Substitutions in a nanobody against a predicted metal-binding protein

Our target was a predicted metal-binding protein, or possibly one domain of it: MGMKIGILHCLEATKVCAGCGCLDAFNLKKGSFTEYAKDDVLAAYFTCNGCKKQNCASPKEDKGMIEKVKRLQSEGIDVVHVGVCCENADGGFCERIEEIVEMIELKGIQIKNRTHV

The starting nanobody, numbered sequentially along its chain, was: QVQLVESGGGLVQAGGSLRLSCAASGAIDSLRYMTWFRQAPGKEREFVAAVNLNYGSTTYLPSVKGRFTISRDNAKNTVYLQMSSLKPEDTAVYYCGGILKGSISILDEVAYWGQGTQVTVSS

In silico complex, binder last:
């Protein structure tokens, strides 16, 4: 059985990003996906559901995010990559992404940084 | 470089309390998390708690949540682990860890480790 991979990306970035870079990188095993084999599959592609600019609840209190994390477990997702679009201009990560990553990682799902790079 | 020094370990009766300290020095502005891990004899190192140095949020291993509290002294670059209601299964060497600003994982990307401090909980 191949691995099941997910990609977490920034909701705000989806206003301009069609996902082509991340999907191309996975399909061609480029960027952060070079170690994956042909039978490894992309099985989740999901957003952070919003941020403080949109007055969103903390991920740990966000019923939608709680449901997404439960679904990652039930679907057998082995690893989630955090897209480059989740990085701040200063090279850090927004608080919401960091909290979501904590939620996922403590459920036993591996976290890796970046996608097409 | 970052140096991490733990203190506060010791022997305590079950149900008791201890407070661990981790003092950070050197290039501490390079860190985004400080963490506690523990390792019992013959077992793998296990995540215990983390504090985000930028946002202040805390995360805990489920089995210690409610019993352990990680906190930070704003002035001293020191992180504490207050442990209460201690059980014999909490016996381990406790390690302080530092995670760099470029890292995202709190479990797999610890860049700096302290020497460890022994905590022994007797029944």
């Amino acid at each position: 059985m191949g691995m099941k991979i997910g990609i977490l990306h920034c909701l705000e970035a989806t206003k301009v990003c069609a996902g082509c870079g991340c999907l191309d990188a996975f399909n061609l095993k480029k960027g952060s996906f070079t170690e994956y084999a042909k039978d490894d599959v992309l099985a989740a592609y999901f957003t952070c559901n919003g941020c403080k600019k949109q007055n969103c609840a903390s991920p740990k209190e966000d019923k939608g995010m709680i449901e997404k994390v439960k679904r990652l477990q039930s679907e057998g997702i082995d690893v989630v990559h955090v897209g480059v679009c989740c990085e701040n201009a200063d090279g850090g990560f927004c608080e919401r992404i960091e909290e979501i990553v904590e939620m996922i990682e403590l459920k036993g799902i591996q976290i890796k940084n970046r996608t097409h790079v | 470089q970052v140096q991490l020094v733990e203190s506060g370990g010791g022997l305590v009766q079950a149900g008791g309390s201890l407070r661990l300290s981790c003092a950070a020095s050197g290039a501490i502005d390079s860190l985004r998390y400080m963490t506690w891990f523990r390792q019992a004899p013959g077992k793998e190192r296990e995540f215990v708690a983390a504090v985000n140095l930028n946002y202040g949020s805390t995360t805990y291993l489920p089995s210690v949540k409610g019993r352990f509290t990680i906190s930070r002294d704003n002035a001293k670059n020191t992180v504490y682990l207050q442990m209460s209601s201690l059980k014999p299964e909490d016996t381990a060497v406790y390690y302080c860890g530092g995670i760099l600003k470029g890292s995202i994982s709190i479990l797999d990307e610890v860049a700096y480790w302290g020497q460890g401090t022994q905590v022994t909980v007797s029944s």

Every structure and binding outcome here came from a computer prediction, and none was measured.

We begin with Tyr55→Gln, in the binder's CDR2. The tyrosine hydrogen-bonded to the backbone of target Phe93 and Glu95 and lay against Cys94, Glu95 and Glu98. Against the parent sequence, here the starting design, predicted binding was weaker. The candidate could not be placed reliably, so we can only suspect that this early interface depended on the tyrosine's contacts.

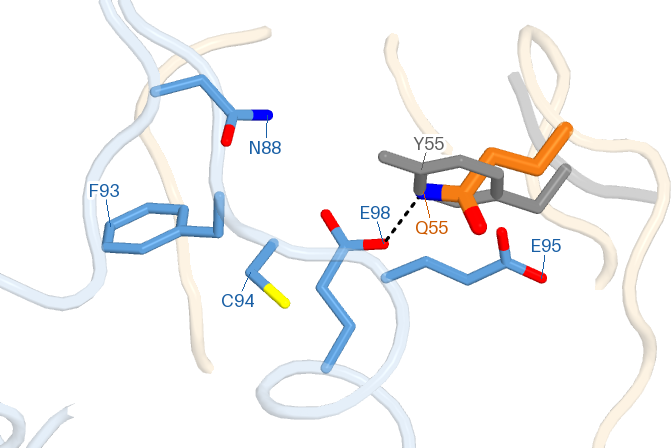
Tyr55→Gln near target Phe93, Cys94, Glu95 and Glu98, with the old side chain gray, the new one orange and target residues blue. In every panel, a dashed line is a polar contact in that particular model; some don't hold up in repeat predictions, and the text doesn't count them.

Tyr55→Phe kept the ring and removed the hydroxyl available for those backbone bonds. The sequence containing it was predicted to bind more loosely. Its position was also uncertain. A ring alone apparently was not enough in this parent, and Tyr55 stayed.

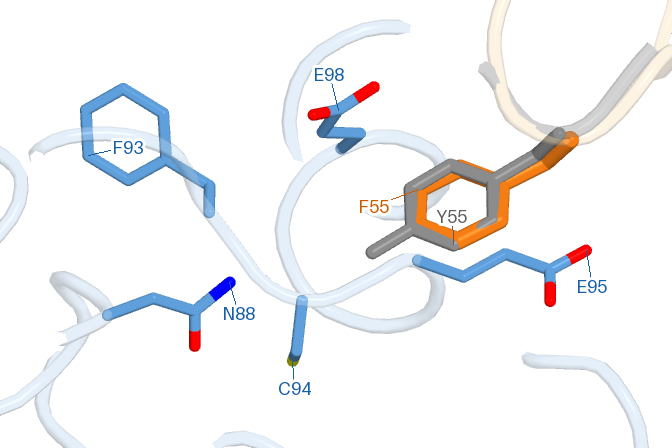
Tyr55→Phe beside target Phe93, Cys94, Glu95 and Glu98.

Now to CDR1 and Tyr33→Arg. This tyrosine hydrogen-bonded to Glu98 and Glu102 on a target helix. With the substitution, the binder was expected to bind more tightly. Arg33 formed a salt bridge with Glu102, and a positive charge probably suited this acidic surface. Elsewhere, binder Tyr55 lost its bond to the Glu95 backbone, while Ile104 gained contact with Glu98. This candidate became the parent sequence.

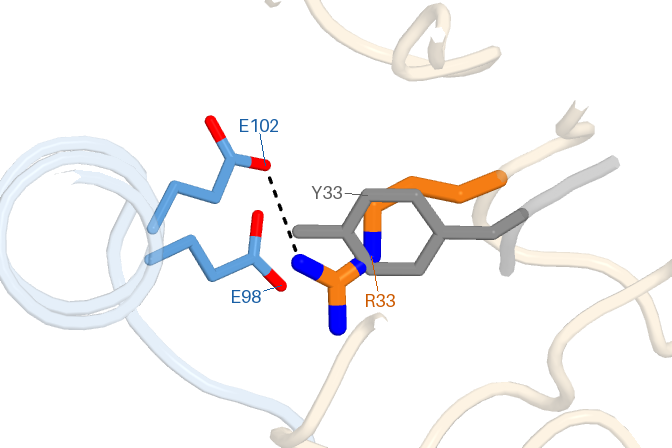
Tyr33→Arg with target Glu98 and Glu102.

In CDR3, Ser105→Trp replaced a serine that hydrogen-bonded to target Glu105. In silico, it lowered affinity sharply. No dependable arrangement emerged, but a bulky ring would plausibly both crowd this spot and forfeit the serine's bond.

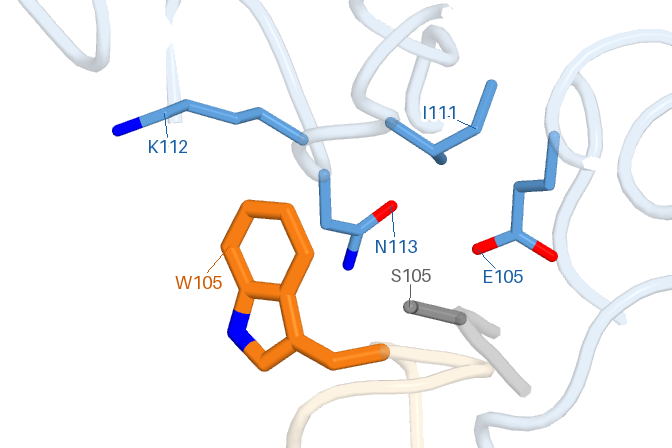
Ser105→Trp near target Glu105, Ile111, Lys112 and Asn113.

Lys101→His changed a CDR3 residue that had no consistent contact with the target. With it, the modelled binder gripped the target about the same. The histidine hydrogen-bonded to the backbone of target Asp90, so notice that a new bond need not bring a gain. The parent kept its lysine.

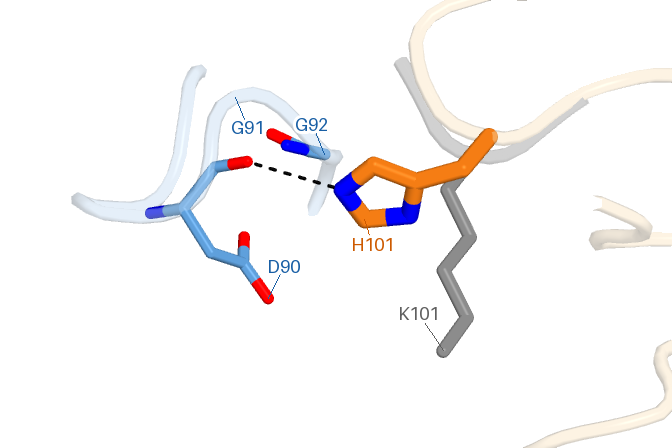
Lys101→His beside target Asp90, Gly91 and Gly92.

Leu107→Tyr altered a CDR3 residue that rested against target Glu105. Compared with the parent sequence, predicted binding was much weaker. The complex was too uncertain to read, though the longer, more rigid tyrosine may have fitted poorly where leucine had lain.

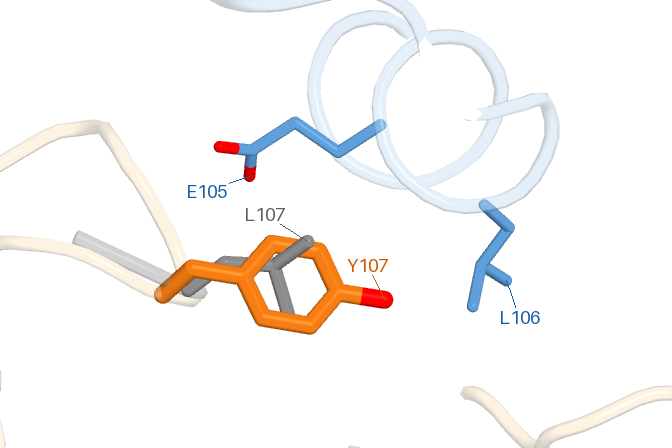
Leu107→Tyr with target Glu105 and Leu106.

In the same loop, Ser103→Asp replaced a serine that only grazed target Phe93. The sequence containing it was predicted to bind far more loosely, and it had no trustworthy placement. So slight a contact does not explain the loss. An added negative charge near an acidic target, or a disturbed loop, might.

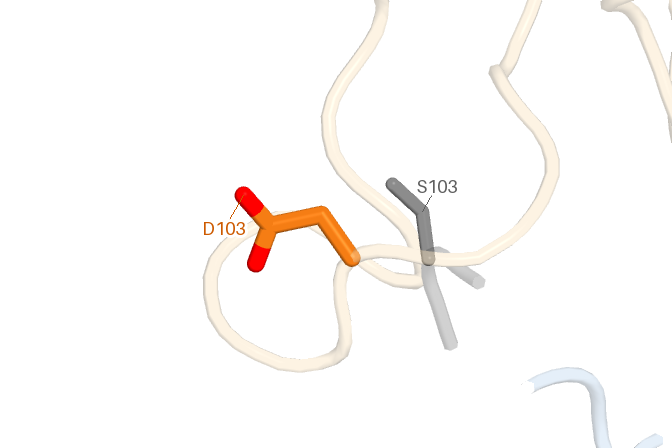
Ser103→Asp laid onto the earlier design's pose, with no target residue close enough to draw.

Back in CDR2, Ser57→Tyr enlarged a residue that just brushed target Glu95 and Glu99. With it, the binder was expected to bind less tightly. Yet the tyrosine lay against Glu95, Glu98 and Glu99 and hydrogen-bonded to Glu98, while binder Ile104 lost contact with Asn113. Covering charged residues with a neutral ring may have cost more than it returned.

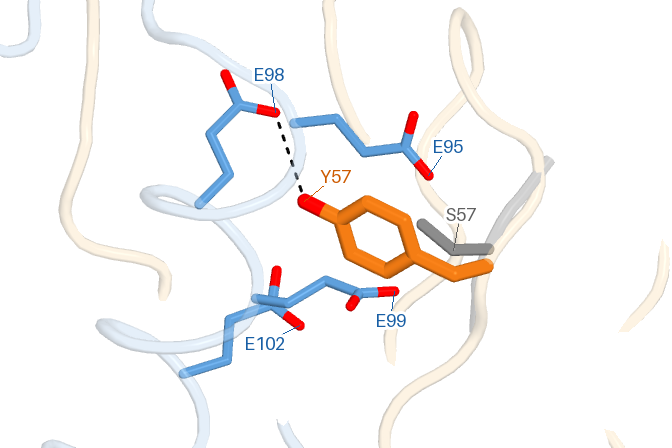
Ser57→Tyr among target Glu95, Glu98, Glu99 and Glu102.

Gly102→Thr added a side chain where CDR3 skimmed target Gly91, Phe93 and Asn113. In silico, it lowered affinity. The threonine found no lasting contact, and binder Arg32 lost a bond to the Phe93 backbone, although it gained contact with Glu98. The loop may have needed glycine's small size or backbone freedom.

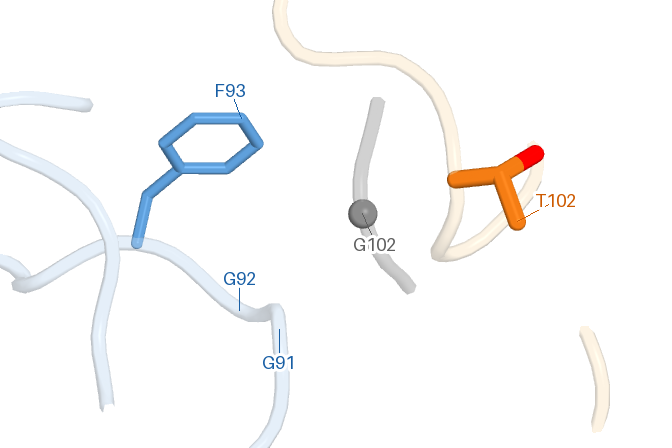
Gly102→Thr near target Gly91, Gly92 and Phe93.

Thr59→Arg changed a CDR2 residue that hydrogen-bonded to target Lys60 and Glu102 and sat against the latter. With it, the modelled binder gripped the target far worse. Its placement was unreliable. Arginine may have been too long for the space or repelled by Lys60, so a nearby glutamate was no guarantee that a positive charge would help.

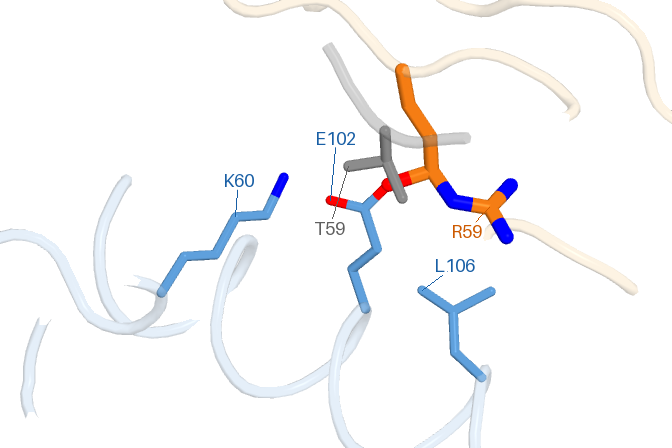
Thr59→Arg with target Lys60, Glu102 and Leu106.

Ser57→Arg returned us to the serine at the fringe of target Glu95 and Glu99. Against the parent sequence, predicted binding was stronger. Arg57 lay along Glu98 and Glu99 and formed salt bridges with Glu98 and Glu102, while binder Thr58 and Thr59 lost their bonds to Lys60. Tyrosine had reached this patch too, so charge probably made the difference. The parent sequence now carried Tyr33→Arg + Ser57→Arg.

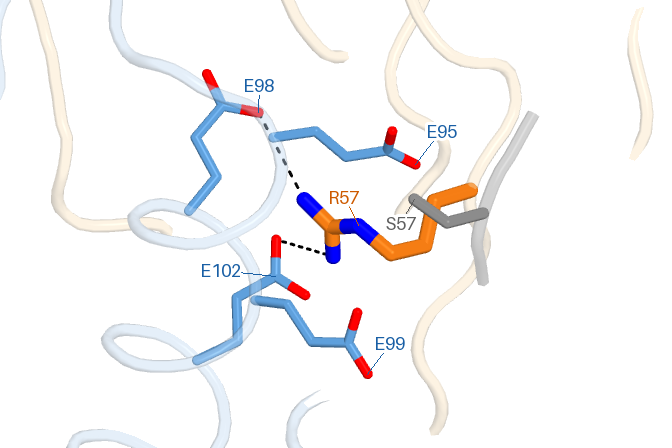
Ser57→Arg among target Glu95, Glu98, Glu99 and Glu102.

Ile106→Val shortened a CDR3 side chain that pressed against target Glu102 and Leu106, at a position whose backbone bonded to Glu105. The sequence containing it was predicted to bind far more loosely. No clear binding geometry was found. Since only a methyl group had gone, the fit here may have been quite exact.

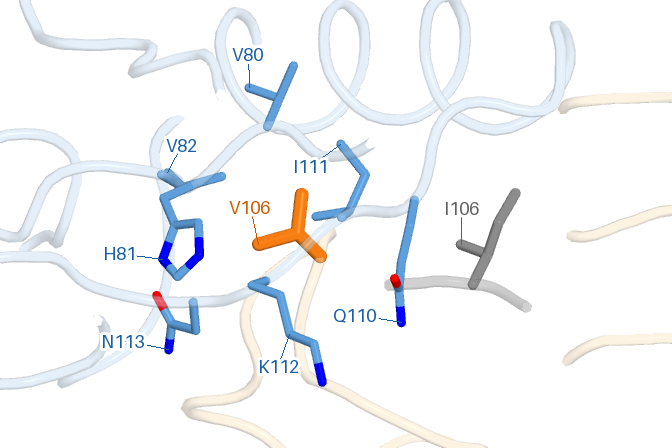
Ile106→Val laid onto the earlier design's pose, with target Val80 to Val82 and Gln110 to Asn113.

Glu109→Gly removed a CDR3 side chain with no regular target contact. With it, the binder was expected to bind more tightly. Glycine made no lasting contact either, but the backbone of binder Ile104 gained a bond to target Asn113, and Ser105 settled against Ile111. Less negative charge or a more flexible loop could account for this indirect gain. The substitution joined the parent sequence.

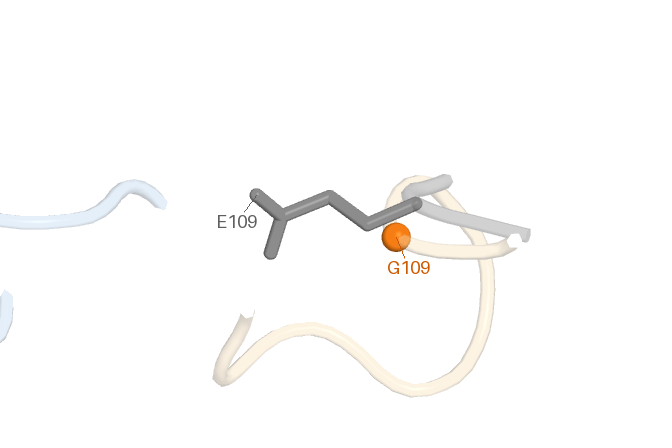
Glu109→Gly, with no target residue close enough to draw.

Arg33→Tyr restored the original residue in place of the arginine paired with target Glu102. In silico, it lowered affinity. Tyrosine still hydrogen-bonded to Glu102, and binder Arg32 gained a salt bridge with Glu98, but Lys101 lost a bond it had by then formed with the Asp90 backbone. Charge at position 33 still seemed to matter, and Arg33 stayed.

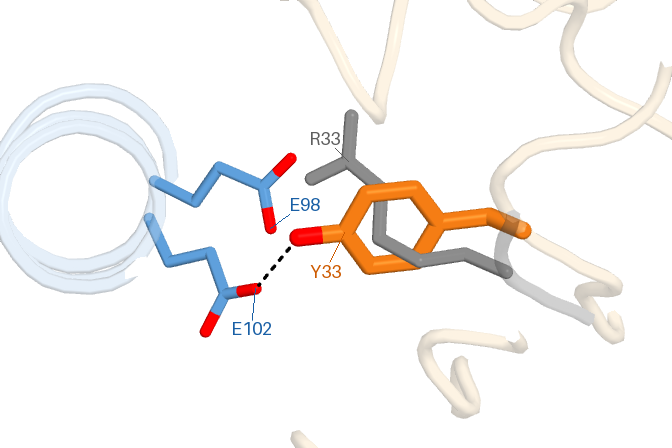
Arg33→Tyr with target Glu98 and Glu102.

Arg57→Ser reverted an arginine that now formed salt bridges with target Glu95, Glu98 and Glu102 and also touched Glu99. With it, the modelled binder gripped the target worse. Serine hardly reached Glu95 and Glu99. Binder Arg32 picked up bonds to Glu98 and the Phe93 backbone, which apparently did not compensate, and Arg57 stayed.

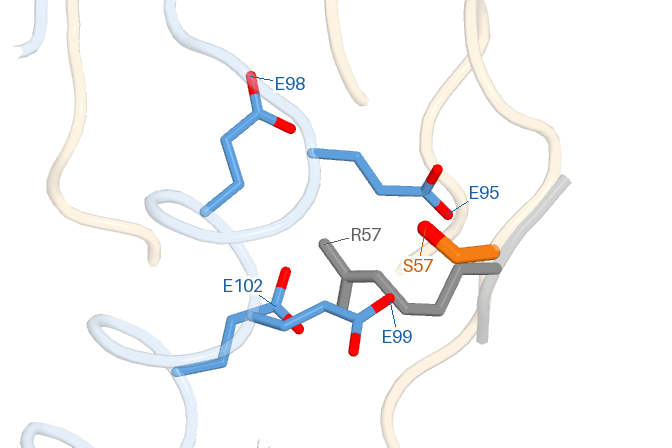
Arg57→Ser among target Glu95, Glu98, Glu99 and Glu102.

Ile106→Trp put a large ring where isoleucine touched target Glu102 and bonded through its backbone to Glu105. Compared with the parent sequence, predicted binding was much weaker, and the complex was poorly defined. With both a smaller and a larger residue faring badly, isoleucine's particular shape seemed important.

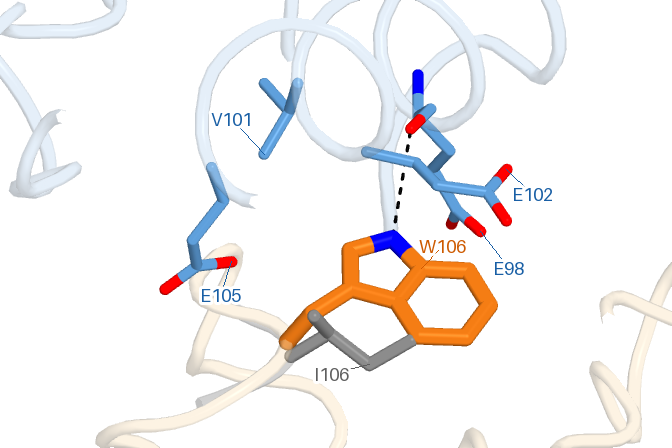
Ile106→Trp near target Glu98, Val101, Glu102 and Glu105.

Tyr55→Thr revisited a tyrosine that by now simply leaned on target Cys94 and Glu95. The sequence containing it was predicted to bind about as tightly as the parent. Threonine kept contact with Glu95, and binder Arg32 gained a salt bridge with Glu98. With its backbone bonds already gone, the tyrosine had perhaps become dispensable, though the parent retained it.

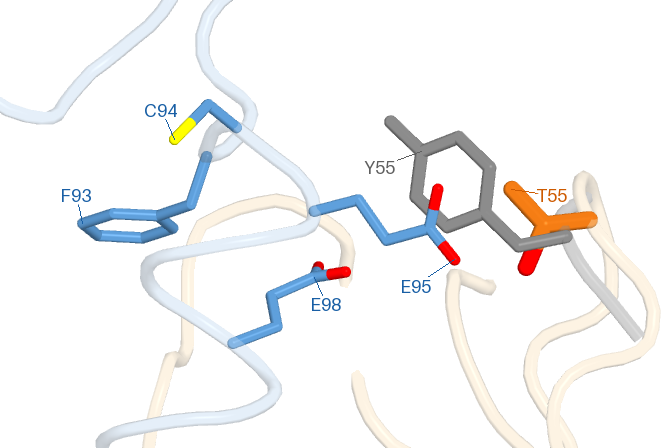
Tyr55→Thr beside target Phe93, Cys94, Glu95 and Glu98.

Tyr55→Asn put a small amide in place of that same ring against Cys94 and Glu95. With it, the binder was expected to bind about as tightly as before, and it was not carried forward. Asparagine touched and hydrogen-bonded to Glu95, while binder Arg32 bonded to the Phe93 backbone and took over the Glu98 salt bridge from Arg57. Gln and Phe had been tried in a different parent, so the tolerance here may reflect the changed interface as much as the residues chosen.

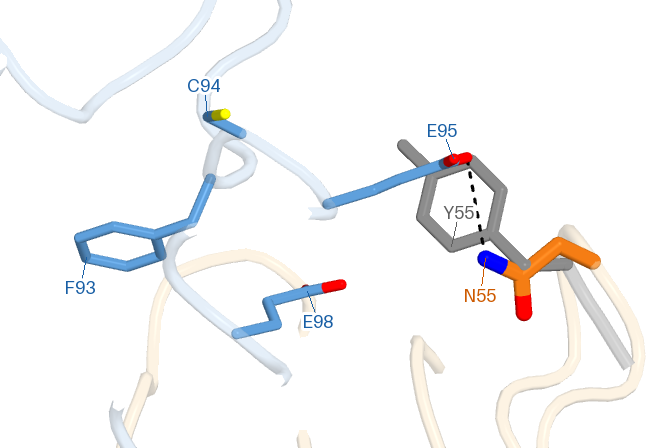
Tyr55→Asn beside target Phe93, Cys94, Glu95 and Glu98.

The best design, then, carried Tyr33→Arg + Ser57→Arg + Glu109→Gly. It was predicted to bind far better than the start, with moderate confidence in its interface. Its sequence was: QVQLVESGGGLVQAGGSLRLSCAASGAIDSLRRMTWFRQAPGKEREFVAAVNLNYGRTTYLPSVKGRFTISRDNAKNTVYLQMSSLKPEDTAVYYCGGILKGSISILDGVAYWGQGTQVTVSS

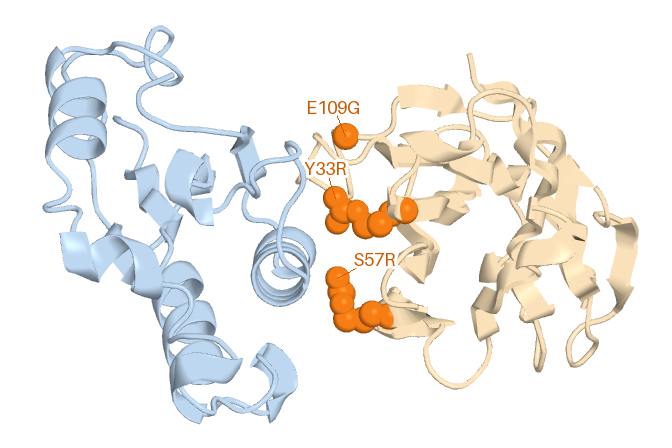
The whole final complex, with the target pale blue, the binder pale orange and side chains that differ from the start as orange spheres.

So what did this target want? The predictions favored arginine at binder positions 33 and 57, facing the acidic helix that bears Glu95, Glu98, Glu99 and Glu102. Undoing either weakened predicted binding. Beside them, compact polar Asn52 and Thr59 hydrogen-bonded to Glu98 and Glu102, and framework Phe47 touched Leu106, although positions 47 and 52 were never varied. Position 55 accepted Tyr, Thr or Asn in the later parent.

In CDR3, the predictions favored preserving a close fit. Ile104, also never varied, lay against target Val82, Phe93 and Val101, while binder Ser105 and the backbones of Ile106 and Leu107 held target Glu105. That stretch fared best with a small polar residue at 105, isoleucine at 106 and leucine at 107, flanked by glycines at 102 and 109. The predictions argued against aromatic bulk at 57 or at 105 to 107, shortening Ile106, arginine at 59, and acidic side chains at 103 or 109.